The binder covers a patch of the DUF306 domain-containing protein from Leucobacter where loops, a short helical stretch and strands come together, placing hydrophobic side chains near several acidic ones. The binder is a nanobody of 117 residues, numbered sequentially along its chain rather than by an antibody scheme. All structures and effects described here are computed by prediction, and none is measured.

Target sequence: MNRSLRVLALSAALTGLLAFSACSSGDASVVGAWGAPDTRGEPSLVFEQDGSYSGNDGCNNVGGRWSEDGDSIDLGNMHSTLMYCEGVDTWLGLARSAELSGDTLTLLDEDGGEIGTLQRADG

Starting binder: QVQLQESGGGLVQPGGSLRLSCAASGSISSLSLMGWYRQAPGKQRELVAAIFKSGRTLYADSVKGRFTISRDNAKNTVYLQMNSLKPEDTAVYYCTARGSRAPEQYWGQGTQVTVSS

The two are predicted to dock like this:
Amino acid sequence: MNRSLRVLALSAALTGLLAFSACSSGDASVVGAWGAPDTRGEPSLVFEQDGSYSGNDGCNNVGGRWSEDGDSIDLGNMHSTLMYCEGVDTWLGLARSAELSGDTLTLLDEDGGEIGTLQRADG
Amino acid sequence: QVQLQESGGGLVQPGGSLRLSCAASGSISSLSLMGWYRQAPGKQRELVAAIFKSGRTLYADSVKGRFTISRDNAKNTVYLQMNSLKPEDTAVYYCTARGSRAPEQYWGQGTQVTVSS
């Protein structure tokens, strides 16, 4: 034991190491406002640090809870007020997940099909 | 362009059943969502039920447990089985479908459902 015991030198790697890869590679967070919240008939979302989100699909208030799953954002079962507004494409209410790339949030339906995008709102 | 054709509407007594069908035709590449809205006289059009290509469904609270939506992806056809019909279900029922990710949402011409003694 005494002699080949440079074993200590190796593996004190217990520390912390839990730098979770929770922050996948995103330099930017999804937290904040997306879309055009001040424009009637236009979709928008606001993501909060506490894991909640809210917004409007152009017609209906929408909301739910979000979480990160790898490089994507899981929106869960989005709730909506389910009204129809003539002339408004309420596609945002179909979203199940999203992917963040810079200032563009891409919304996906539950089949993984892209249904629309939102730009990061001016802060 | 995609054309939607509804069928299966009609007059039925309270407690009865109807099955609506809607077939999509035309330049169909892929339909991610199909569904039904309805509009009663003097009311706003409202969602009844919708179904994703995966088979996952959404229902308005007023129809849960009474209506069942299903789809046949090979035929691009959506169905609405309506059981335990009430006078309040009287409306024109519109089929809708959403195609590729562009703002392409399609609507049928509607089929009348009347629930009356």
């Amino acid at each position: 034991m005494n002699r080949s015991l440079r074993v200590l030198a190796l593996s004190a790697a217990l520390t912390g190491l839990l730098a979770f890869s929770a922050c996948s590679s995103g330099d930017a967070s999804v937290v904040g406002a997306w879309g055009a919240p001040d424009t009637r008939g236009e979709p928008s979302l606001v993501f909060e640090q506490d894991g909640s989100y809210s917004g409007n699909d152009g017609c209906n208030n929408v909301g739910g809870r979000w979480s990160e799953d790898g490089d994507s954002i899981d929106l869960g079962n989005m709730h909506s007020t389910l009204m129809y507004c003539e002339g408004v494409d309420t596609w945002l209410g179909l979203a199940r997940s999203a992917e963040l790339s810079g200032d563009t949030l891409t919304l996906l339906d539950e089949d993984g099909g892209e249904i629309g995008t939102l730009q990061r709102a001016d802060g | 362009q995609v054309q939607l054709q509804e069928s299966g509407g009609g007059l039925v007594q309270p407690g009865g059943s109807l099955r609506l069908s809607c077939a999509a035709s035309g330049s169909i590449s892929s339909l991610s969502l199909m569904g039904w809205y309805r509009q009663a006289p003097g009311k706003q059009r409202e969602l009844v039920a919708a179904i994703f290509k995966s088979g996952r469904t959404l229902y308005a609270d007023s129809v849960k447990g009474r209506f069942t939506i299903s789809r046949d992806n090979a035929k691009n056809t959506v169905y609405l089985q309506m059981n335990s019909l009430k006078p309040e279900d009287t409306a024109v029922y519109y089929c809708t479908a959403r195609g590729s990710r562009a703002p392409e949402q399609y609507w049928g011409q509607g089929t009348q459902v009347t629930v009356s003694s």

In the starting model, binder framework residues Tyr37, Arg45 and Trp107 rest against target Tyr84, and binder Leu47 against target Leu82. CDR1 meets target Leu94, CDR2 faces Asn77, Glu110 and Asp111, and CDR3 reaches Asp89 and Trp91. All mutations are in the binder. Each variant is built on and compared with the reference, the best design so far.

## Variant 1: positions 54 and 56

With p.Ser54Tyr/p.Arg56Tyr, the complex is likely looser than with the starting design. In CDR2, Ser54 hydrogen-bonds to target Asp111, while Arg56 hydrogen-bonds to target Asn77 and forms a salt bridge with Glu110. The variant cannot be placed reliably. Two bulky rings and a lost positive charge may suit this acidic loop poorly.

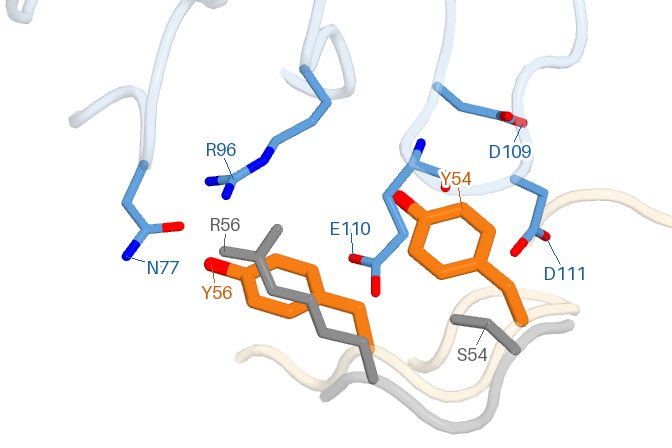
Ser54Tyr and Arg56Tyr laid onto the earlier pose near target Asn77, Glu110 and Asp111, with old side chains gray, new ones orange and target residues blue. These views use one predicted model apiece and draw its polar contacts as dashes; the description keeps to bonds found in a majority of the models.

## Variant 2: positions 33 and 101

The pair p.Leu33Phe/p.Arg101His is predicted to make the binder bind worse. Leu33 in CDR1 packs against target Leu94, whereas Arg101 in CDR3 only grazes target Glu114. No dependable binding geometry emerges, and this variant alone cannot tell us which mutation is responsible.

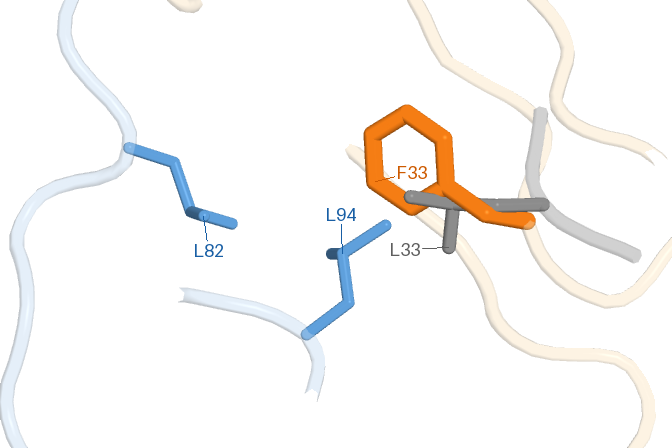
Leu33Phe with target Leu82 and Leu94.

## Variant 3: positions 32 and 101

For binding, p.Ser32Leu/p.Arg101Gly presumably makes the binder superior to the reference. Ser32 in CDR1 hardly reaches the target, but leucine packs against target Asp109 and Glu110; even acidic residues offer carbon atoms to lean on. Gly101 trades arginine's marginal contact for a backbone hydrogen bond to Asp109, perhaps because glycine lets the loop approach closely.

The pose also shifts. Binder Ser30 gains a hydrogen bond to target Asp111, and binder Lys53 exchanges its backbone bond to that residue for a salt bridge. Binder Phe52 and Arg56 stop packing against Glu110. Neither mutation can be credited alone, and both enter the new reference.

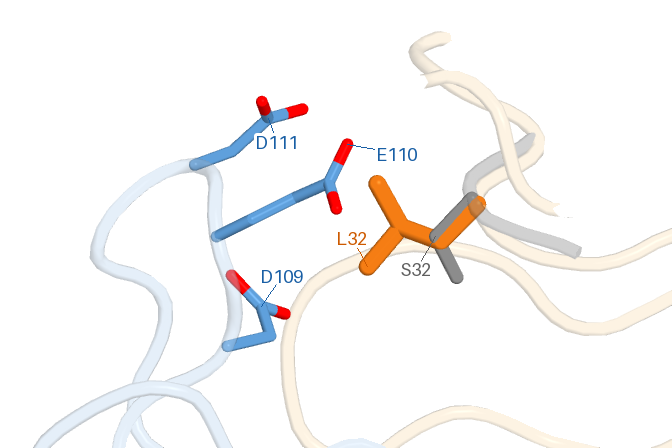
Ser32Leu with target Asp109, Glu110 and Asp111, the old binder laid onto the new pose.

## Variant 4: positions 30 and 32

The change p.Ser30Lys/p.Leu32Lys is predicted to be strongly destabilizing for binding. It replaces the serine bonded to target Asp111 and the leucine lying against Asp109 and Glu110, and the model finds no convincing pose. Lysines might seem natural partners for an acidic loop, but opposite charge evidently does not guarantee a fit.

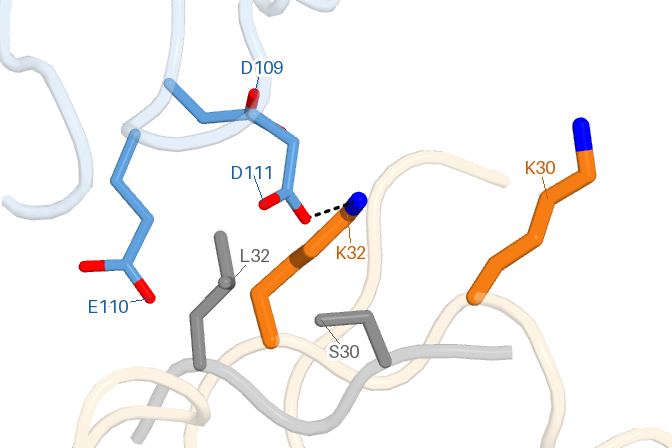
Ser30Lys and Leu32Lys with target Asp109, Glu110 and Asp111.

## Variant 5: positions 56 and 98

The binder bearing p.Arg56Leu/p.Arg98His likely forms a looser complex than the reference. Arg56 rests against target Asn77, while Arg98 in CDR3 forms a salt bridge with target Asp89 and packs against Leu94. The variant's placement is uncertain. Histidine is shorter and mostly uncharged, so losing the bridge is a plausible cause, though Leu56 may contribute.

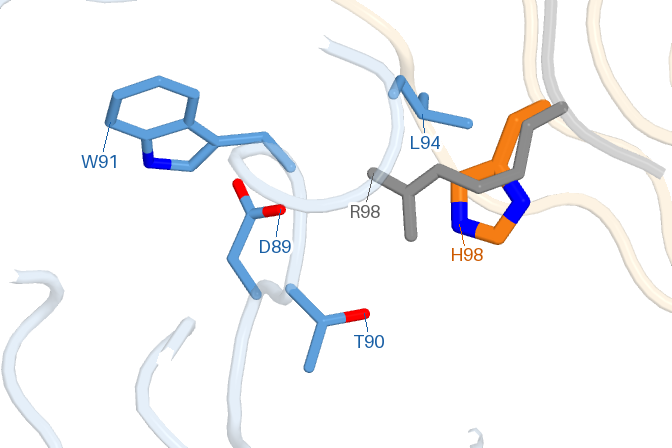
Arg98His with target Asp89, Thr90, Trp91 and Leu94.

## Variant 6: position 103

With p.Pro103Leu, predicted binding is essentially unchanged. Proline in CDR3 lies against target Ile115. Leucine instead packs against target Asp89 and makes a backbone hydrogen bond to it. Meanwhile, binder Leu32, Leu47 and Ser100 lose contacts with target Glu110, Leu82 and Asp109, respectively. Gains and losses appear to cancel, and the reference stays.

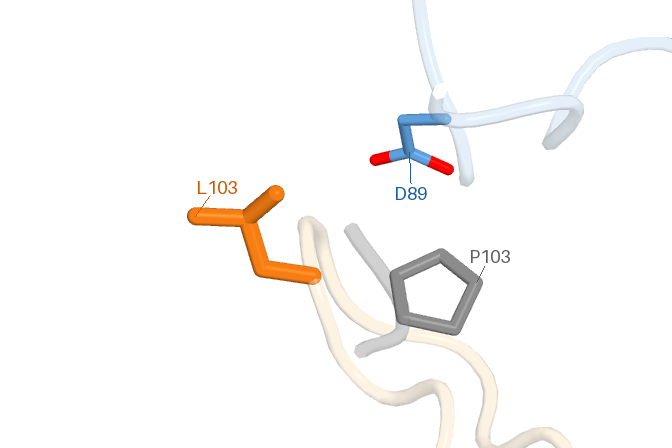
Pro103Leu with target Asp89, the old binder laid onto the new pose.

## Variant 7: positions 30 and 32

The mutations p.Ser30Asn/p.Leu32Pro presumably leave the binder inferior to the reference in binding. The serine's bond to target Asp111 and the leucine's packing against Asp109 and Glu110 are again at stake, and no trustworthy pose results. Asparagine can hydrogen-bond but has a different reach from serine, while proline restricts the backbone and could reshape CDR1.

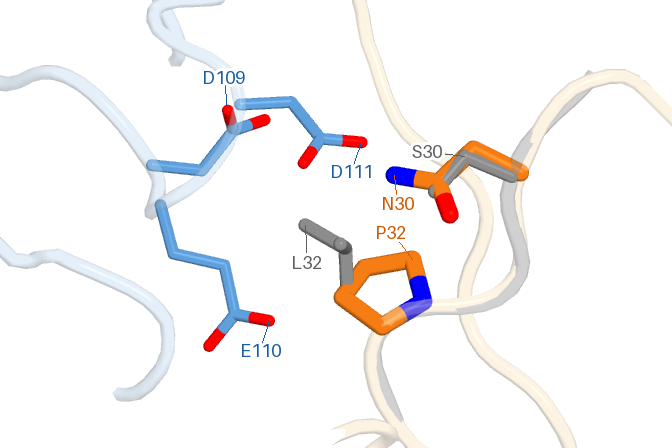
Ser30Asn and Leu32Pro laid onto the earlier pose near target Asp109, Glu110 and Asp111.

## Variant 8: positions 52 and 102

The computed verdict on p.Phe52Tyr/p.Ala102Ser is strong stabilization of binding. Each mutation adds a hydroxyl group. Phe52 in CDR2 packs against target Leu94, whereas tyrosine lightly touches Leu82, Gly93, Leu94 and Arg96. Position 102 in CDR3 moves from grazing target Glu114 to grazing Ile115.

These faint contacts do not explain so large a gain. It may come from better seating overall, since binder Leu33, Leu58 and Ser100 now pack against target Leu82, Thr81 and Asp111, respectively. Both mutations are carried forward.

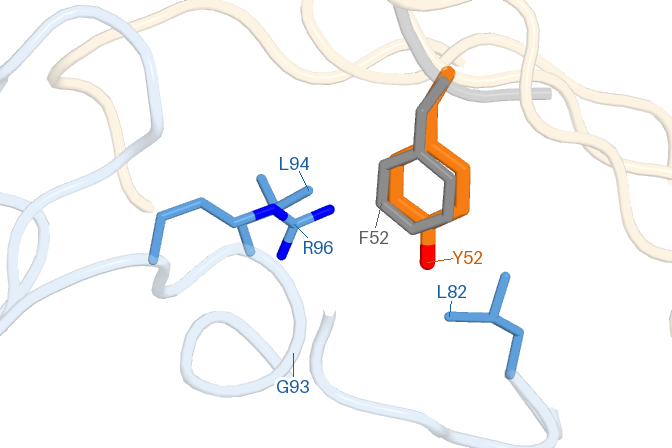
Phe52Tyr with target Leu82, Gly93, Leu94 and Arg96.

## Variant 9: position 103

The complex with p.Pro103Lys is likely tighter than with the reference. Proline, by now resting against target Trp91, gives way to a lysine that packs against Ile115, as its long hydrocarbon stem allows. Binder Leu33 loses its packing with target Leu82, and binder Arg98 with Trp91. The lysine forms no salt bridge, and the contacts do not clearly account for the gain. This variant becomes the reference.

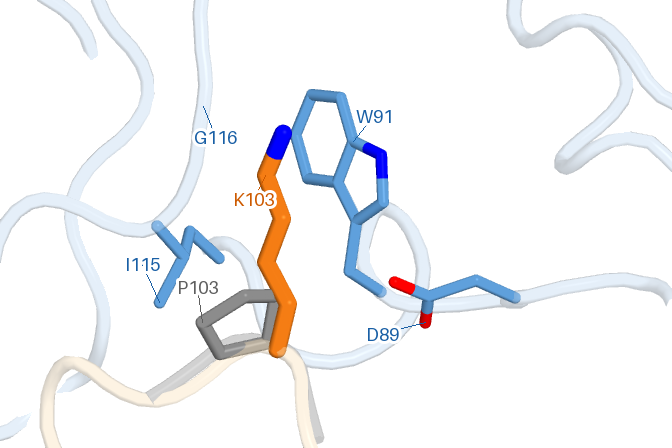
Pro103Lys with target Asp89, Trp91, Ile115 and Gly116.

## Variant 10: position 103

The mutation p.Lys103Gly is expected to weaken binding. Packing against target Ile115 disappears and glycine makes no lasting contact, although binder Arg98 returns to target Trp91. The cost could lie in the missing side chain or in the freedom glycine gives the CDR3 backbone.

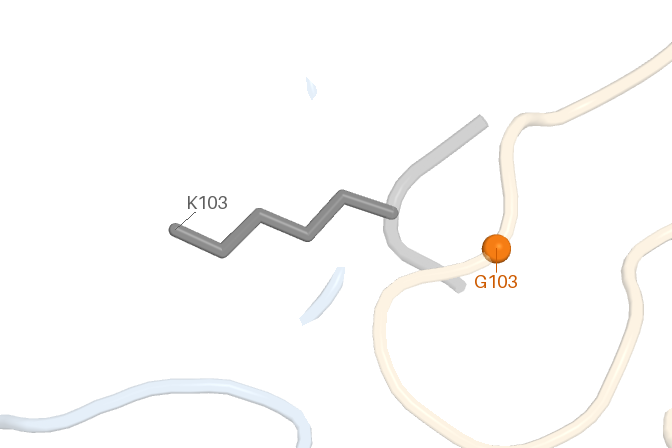
Lys103Gly, the old binder laid onto the new pose, with no target residue close enough to be drawn.

## Variant 11: position 103

With p.Lys103Ala, the binder is presumably on par with the reference in binding. Alanine also gives up target Ile115, while binder Leu33 regains target Leu82 and binder Arg98 regains Trp91. Lysine's charge and packing therefore seem dispensable, and glycine's penalty may reflect flexibility instead. The reference keeps Lys103.

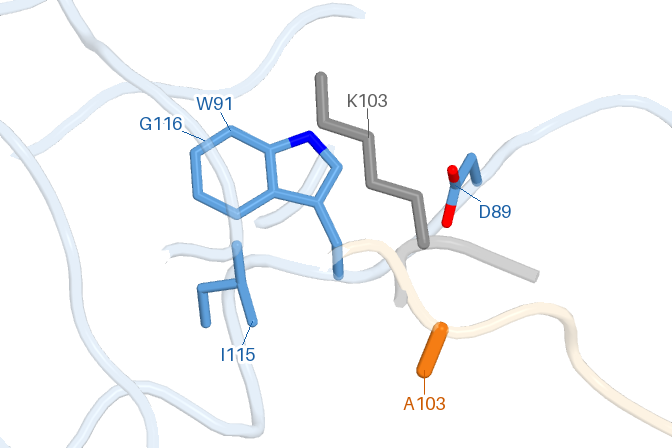
Lys103Ala with target Asp89, Trp91, Ile115 and Gly116.

## Variant 12: positions 32 and 53

The change p.Leu32Tyr/p.Lys53Leu is modelled as severely destabilizing for binding. Leu32 packs against target Asp109, and Lys53 in CDR2 forms a salt bridge with Asp111. The variant has no reliable docked position. Leucine cannot pair with a carboxylate, and tyrosine may crowd the acidic loop, but the two effects cannot be separated.

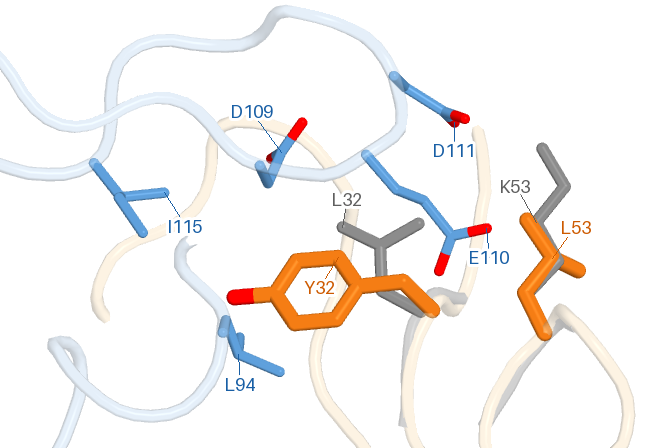
Leu32Tyr and Lys53Leu laid onto the earlier pose near target Leu94, Asp109, Glu110, Asp111 and Ile115.

## Variant 13: positions 32 and 100

The binder bearing p.Leu32Trp/p.Ser100Ala likely forms a far looser complex. In the reference, Leu32 leans on target Asp109, while Ser100 in CDR3 hydrogen-bonds to that same residue and packs against Asp111. The model cannot settle on a pose for the variant. Tryptophan adds considerable bulk and alanine removes a hydroxyl, either of which could disturb this site.

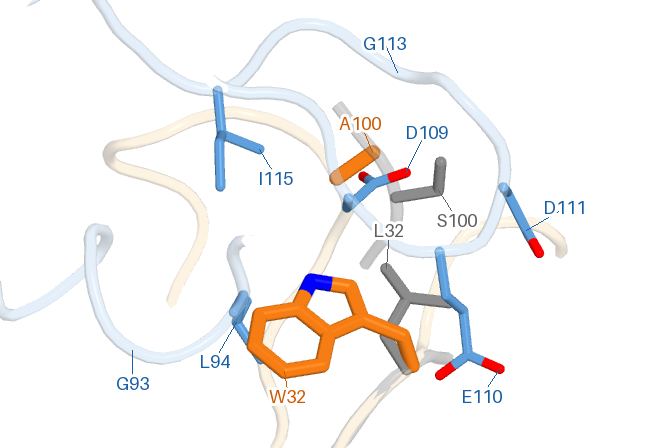
Leu32Trp and Ser100Ala laid onto the earlier pose near target Leu94, Asp109, Glu110, Asp111 and Ile115.

## Variant 14: positions 33 and 102

The pair p.Leu33Thr/p.Ser102Ile is predicted to make binding much worse. Leu33 makes a hydrophobic contact with target Leu94, while Ser102 just brushes Ile115. The variant's binding mode is unresolved. Shorter, more polar threonine may cover Leu94 poorly, and branched isoleucine may be awkward within CDR3.

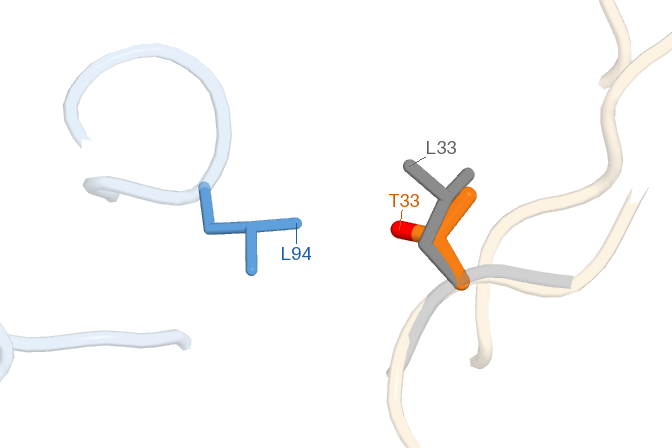
Leu33Thr laid onto the earlier pose near target Leu94.

## Variant 15: position 50

For binding, p.Ala50Ser presumably makes the binder far inferior to the reference. Ala50 in CDR2 only skims target Leu82, yet one added hydroxyl leaves no credible pose. So light a contact does not explain the loss. Possibly the hydroxyl is buried in hydrophobic surroundings without a hydrogen-bonding partner.

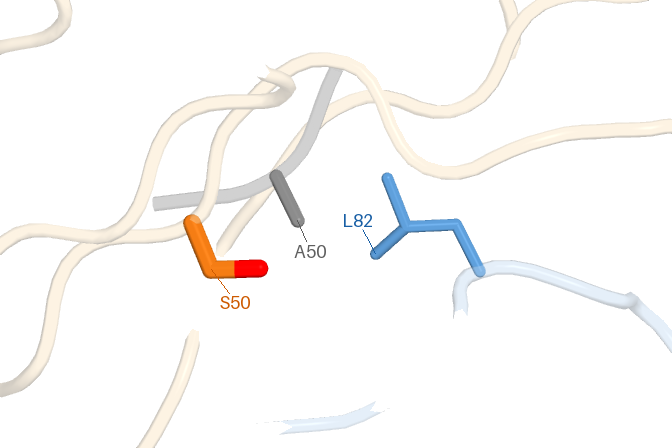
Ala50Ser with target Leu82.

## Variant 16: positions 30 and 53

The computed verdict on p.Ser30Asp/p.Lys53Arg is strong destabilization of binding. Arginine keeps the salt bridge that lysine makes with target Asp111. At position 30, however, a hydrogen bond to Asp111 is replaced by a negative charge close to that carboxylate. Repulsion is the likelier explanation, although the arginine is not tested alone.

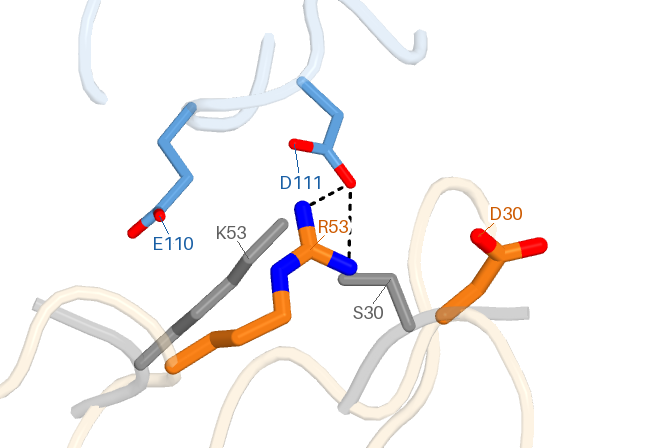
Ser30Asp and Lys53Arg with target Glu110 and Asp111.

## Variant 17: position 33

With p.Leu33Phe alone, the complex is likely looser than with the reference. Leucine packs against target Leu94, whereas the ring packs against Leu82, and binder Leu58 loses its contact with target Thr81. Both side chains are hydrophobic, so shape seems to matter here. This mutation may also have contributed to the loss in variant 2, on a different background.

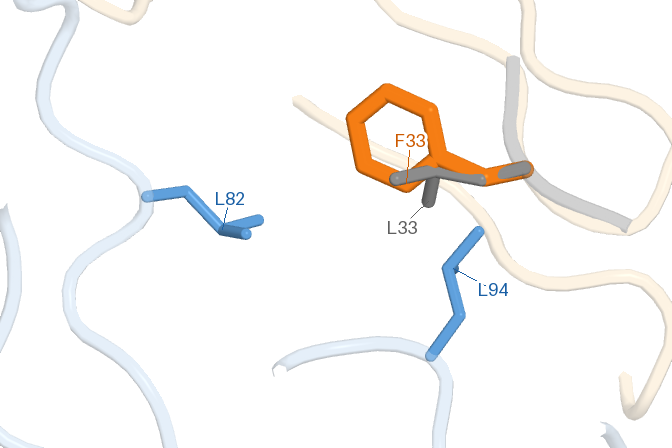
Leu33Phe with target Leu82 and Leu94.

## Variant 18: positions 52 and 103

The mutations p.Tyr52Phe/p.Lys103Ser are expected to reduce binding. Tyrosine's light contacts with target Leu82, Gly93, Leu94 and Arg96 shrink to a faint touch on Leu94. Ser103 leaves target Ile115 and merely grazes Asp89. Since alanine is tolerated at 103, suspicion falls on the lost tyrosine hydroxyl, but serine could carry its own cost.

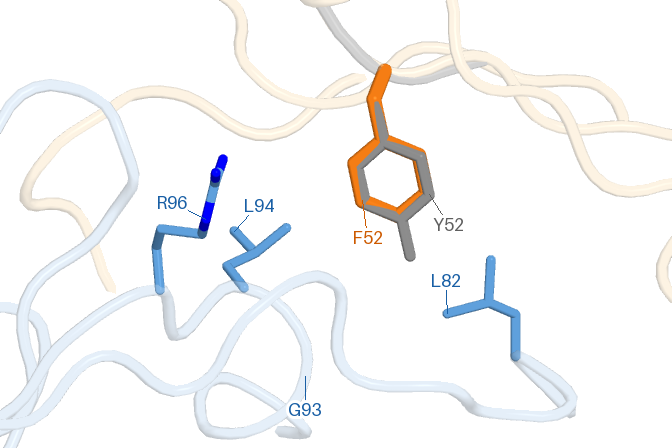
Tyr52Phe with target Leu82, Gly93, Leu94 and Arg96.

## The resulting design

The best design is variant 9, carrying p.Ser32Leu/p.Phe52Tyr/p.Arg101Gly/p.Ala102Ser/p.Pro103Lys. Its interface is modelled with confidence, and it is predicted to bind far better than the starting design.

Final binder: QVQLQESGGGLVQPGGSLRLSCAASGSISSLLLMGWYRQAPGKQRELVAAIYKSGRTLYADSVKGRFTISRDNAKNTVYLQMNSLKPEDTAVYYCTARGSGSKEQYWGQGTQVTVSS

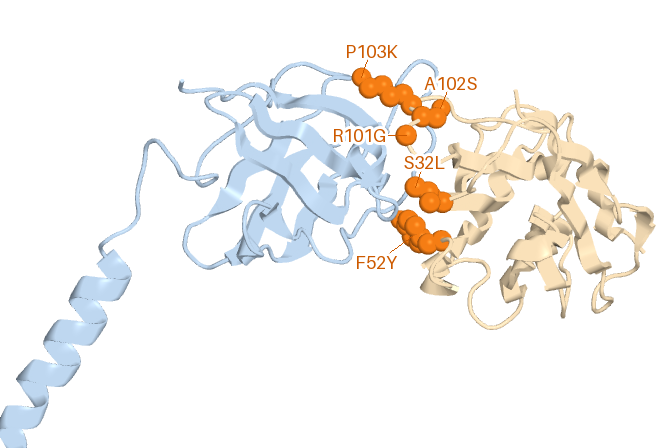
The whole final complex, with the target pale blue, the binder pale orange and side chains that differ from the start as orange spheres.

## What the target asks of a binder

At the target's acidic loop, the predictions favor well-placed hydrogen bond donors and moderate bulk. Binder Ser30 and Lys53 engage Asp111, while Ser100, the Gly101 backbone and Leu32 engage Asp109. On another loop, target Asp89 pairs with binder Arg98. Most of these preferences rest on paired mutations, so individual contributions remain uncertain.

On the hydrophobic side, the models favor binder Leu33 against target Leu94 and a small, nonpolar Ala50 beside Leu82, with Tyr52 nearby, preferred in combination with Ser102. Binder Leu47 and Leu58 cover target Leu82, and Tyr37, Arg45 and Trp107 surround Tyr84, though none of these is varied. Position 103 is more permissive, with lysine and alanine doing about equally well.

The predictions argue against serine at binder position 50, phenylalanine at 33 and glycine at 103. With less certainty, they disfavor negative charge at 30, an aromatic ring, lysine or proline at 32, and removal of the positive charges facing target Asp111 and Asp89.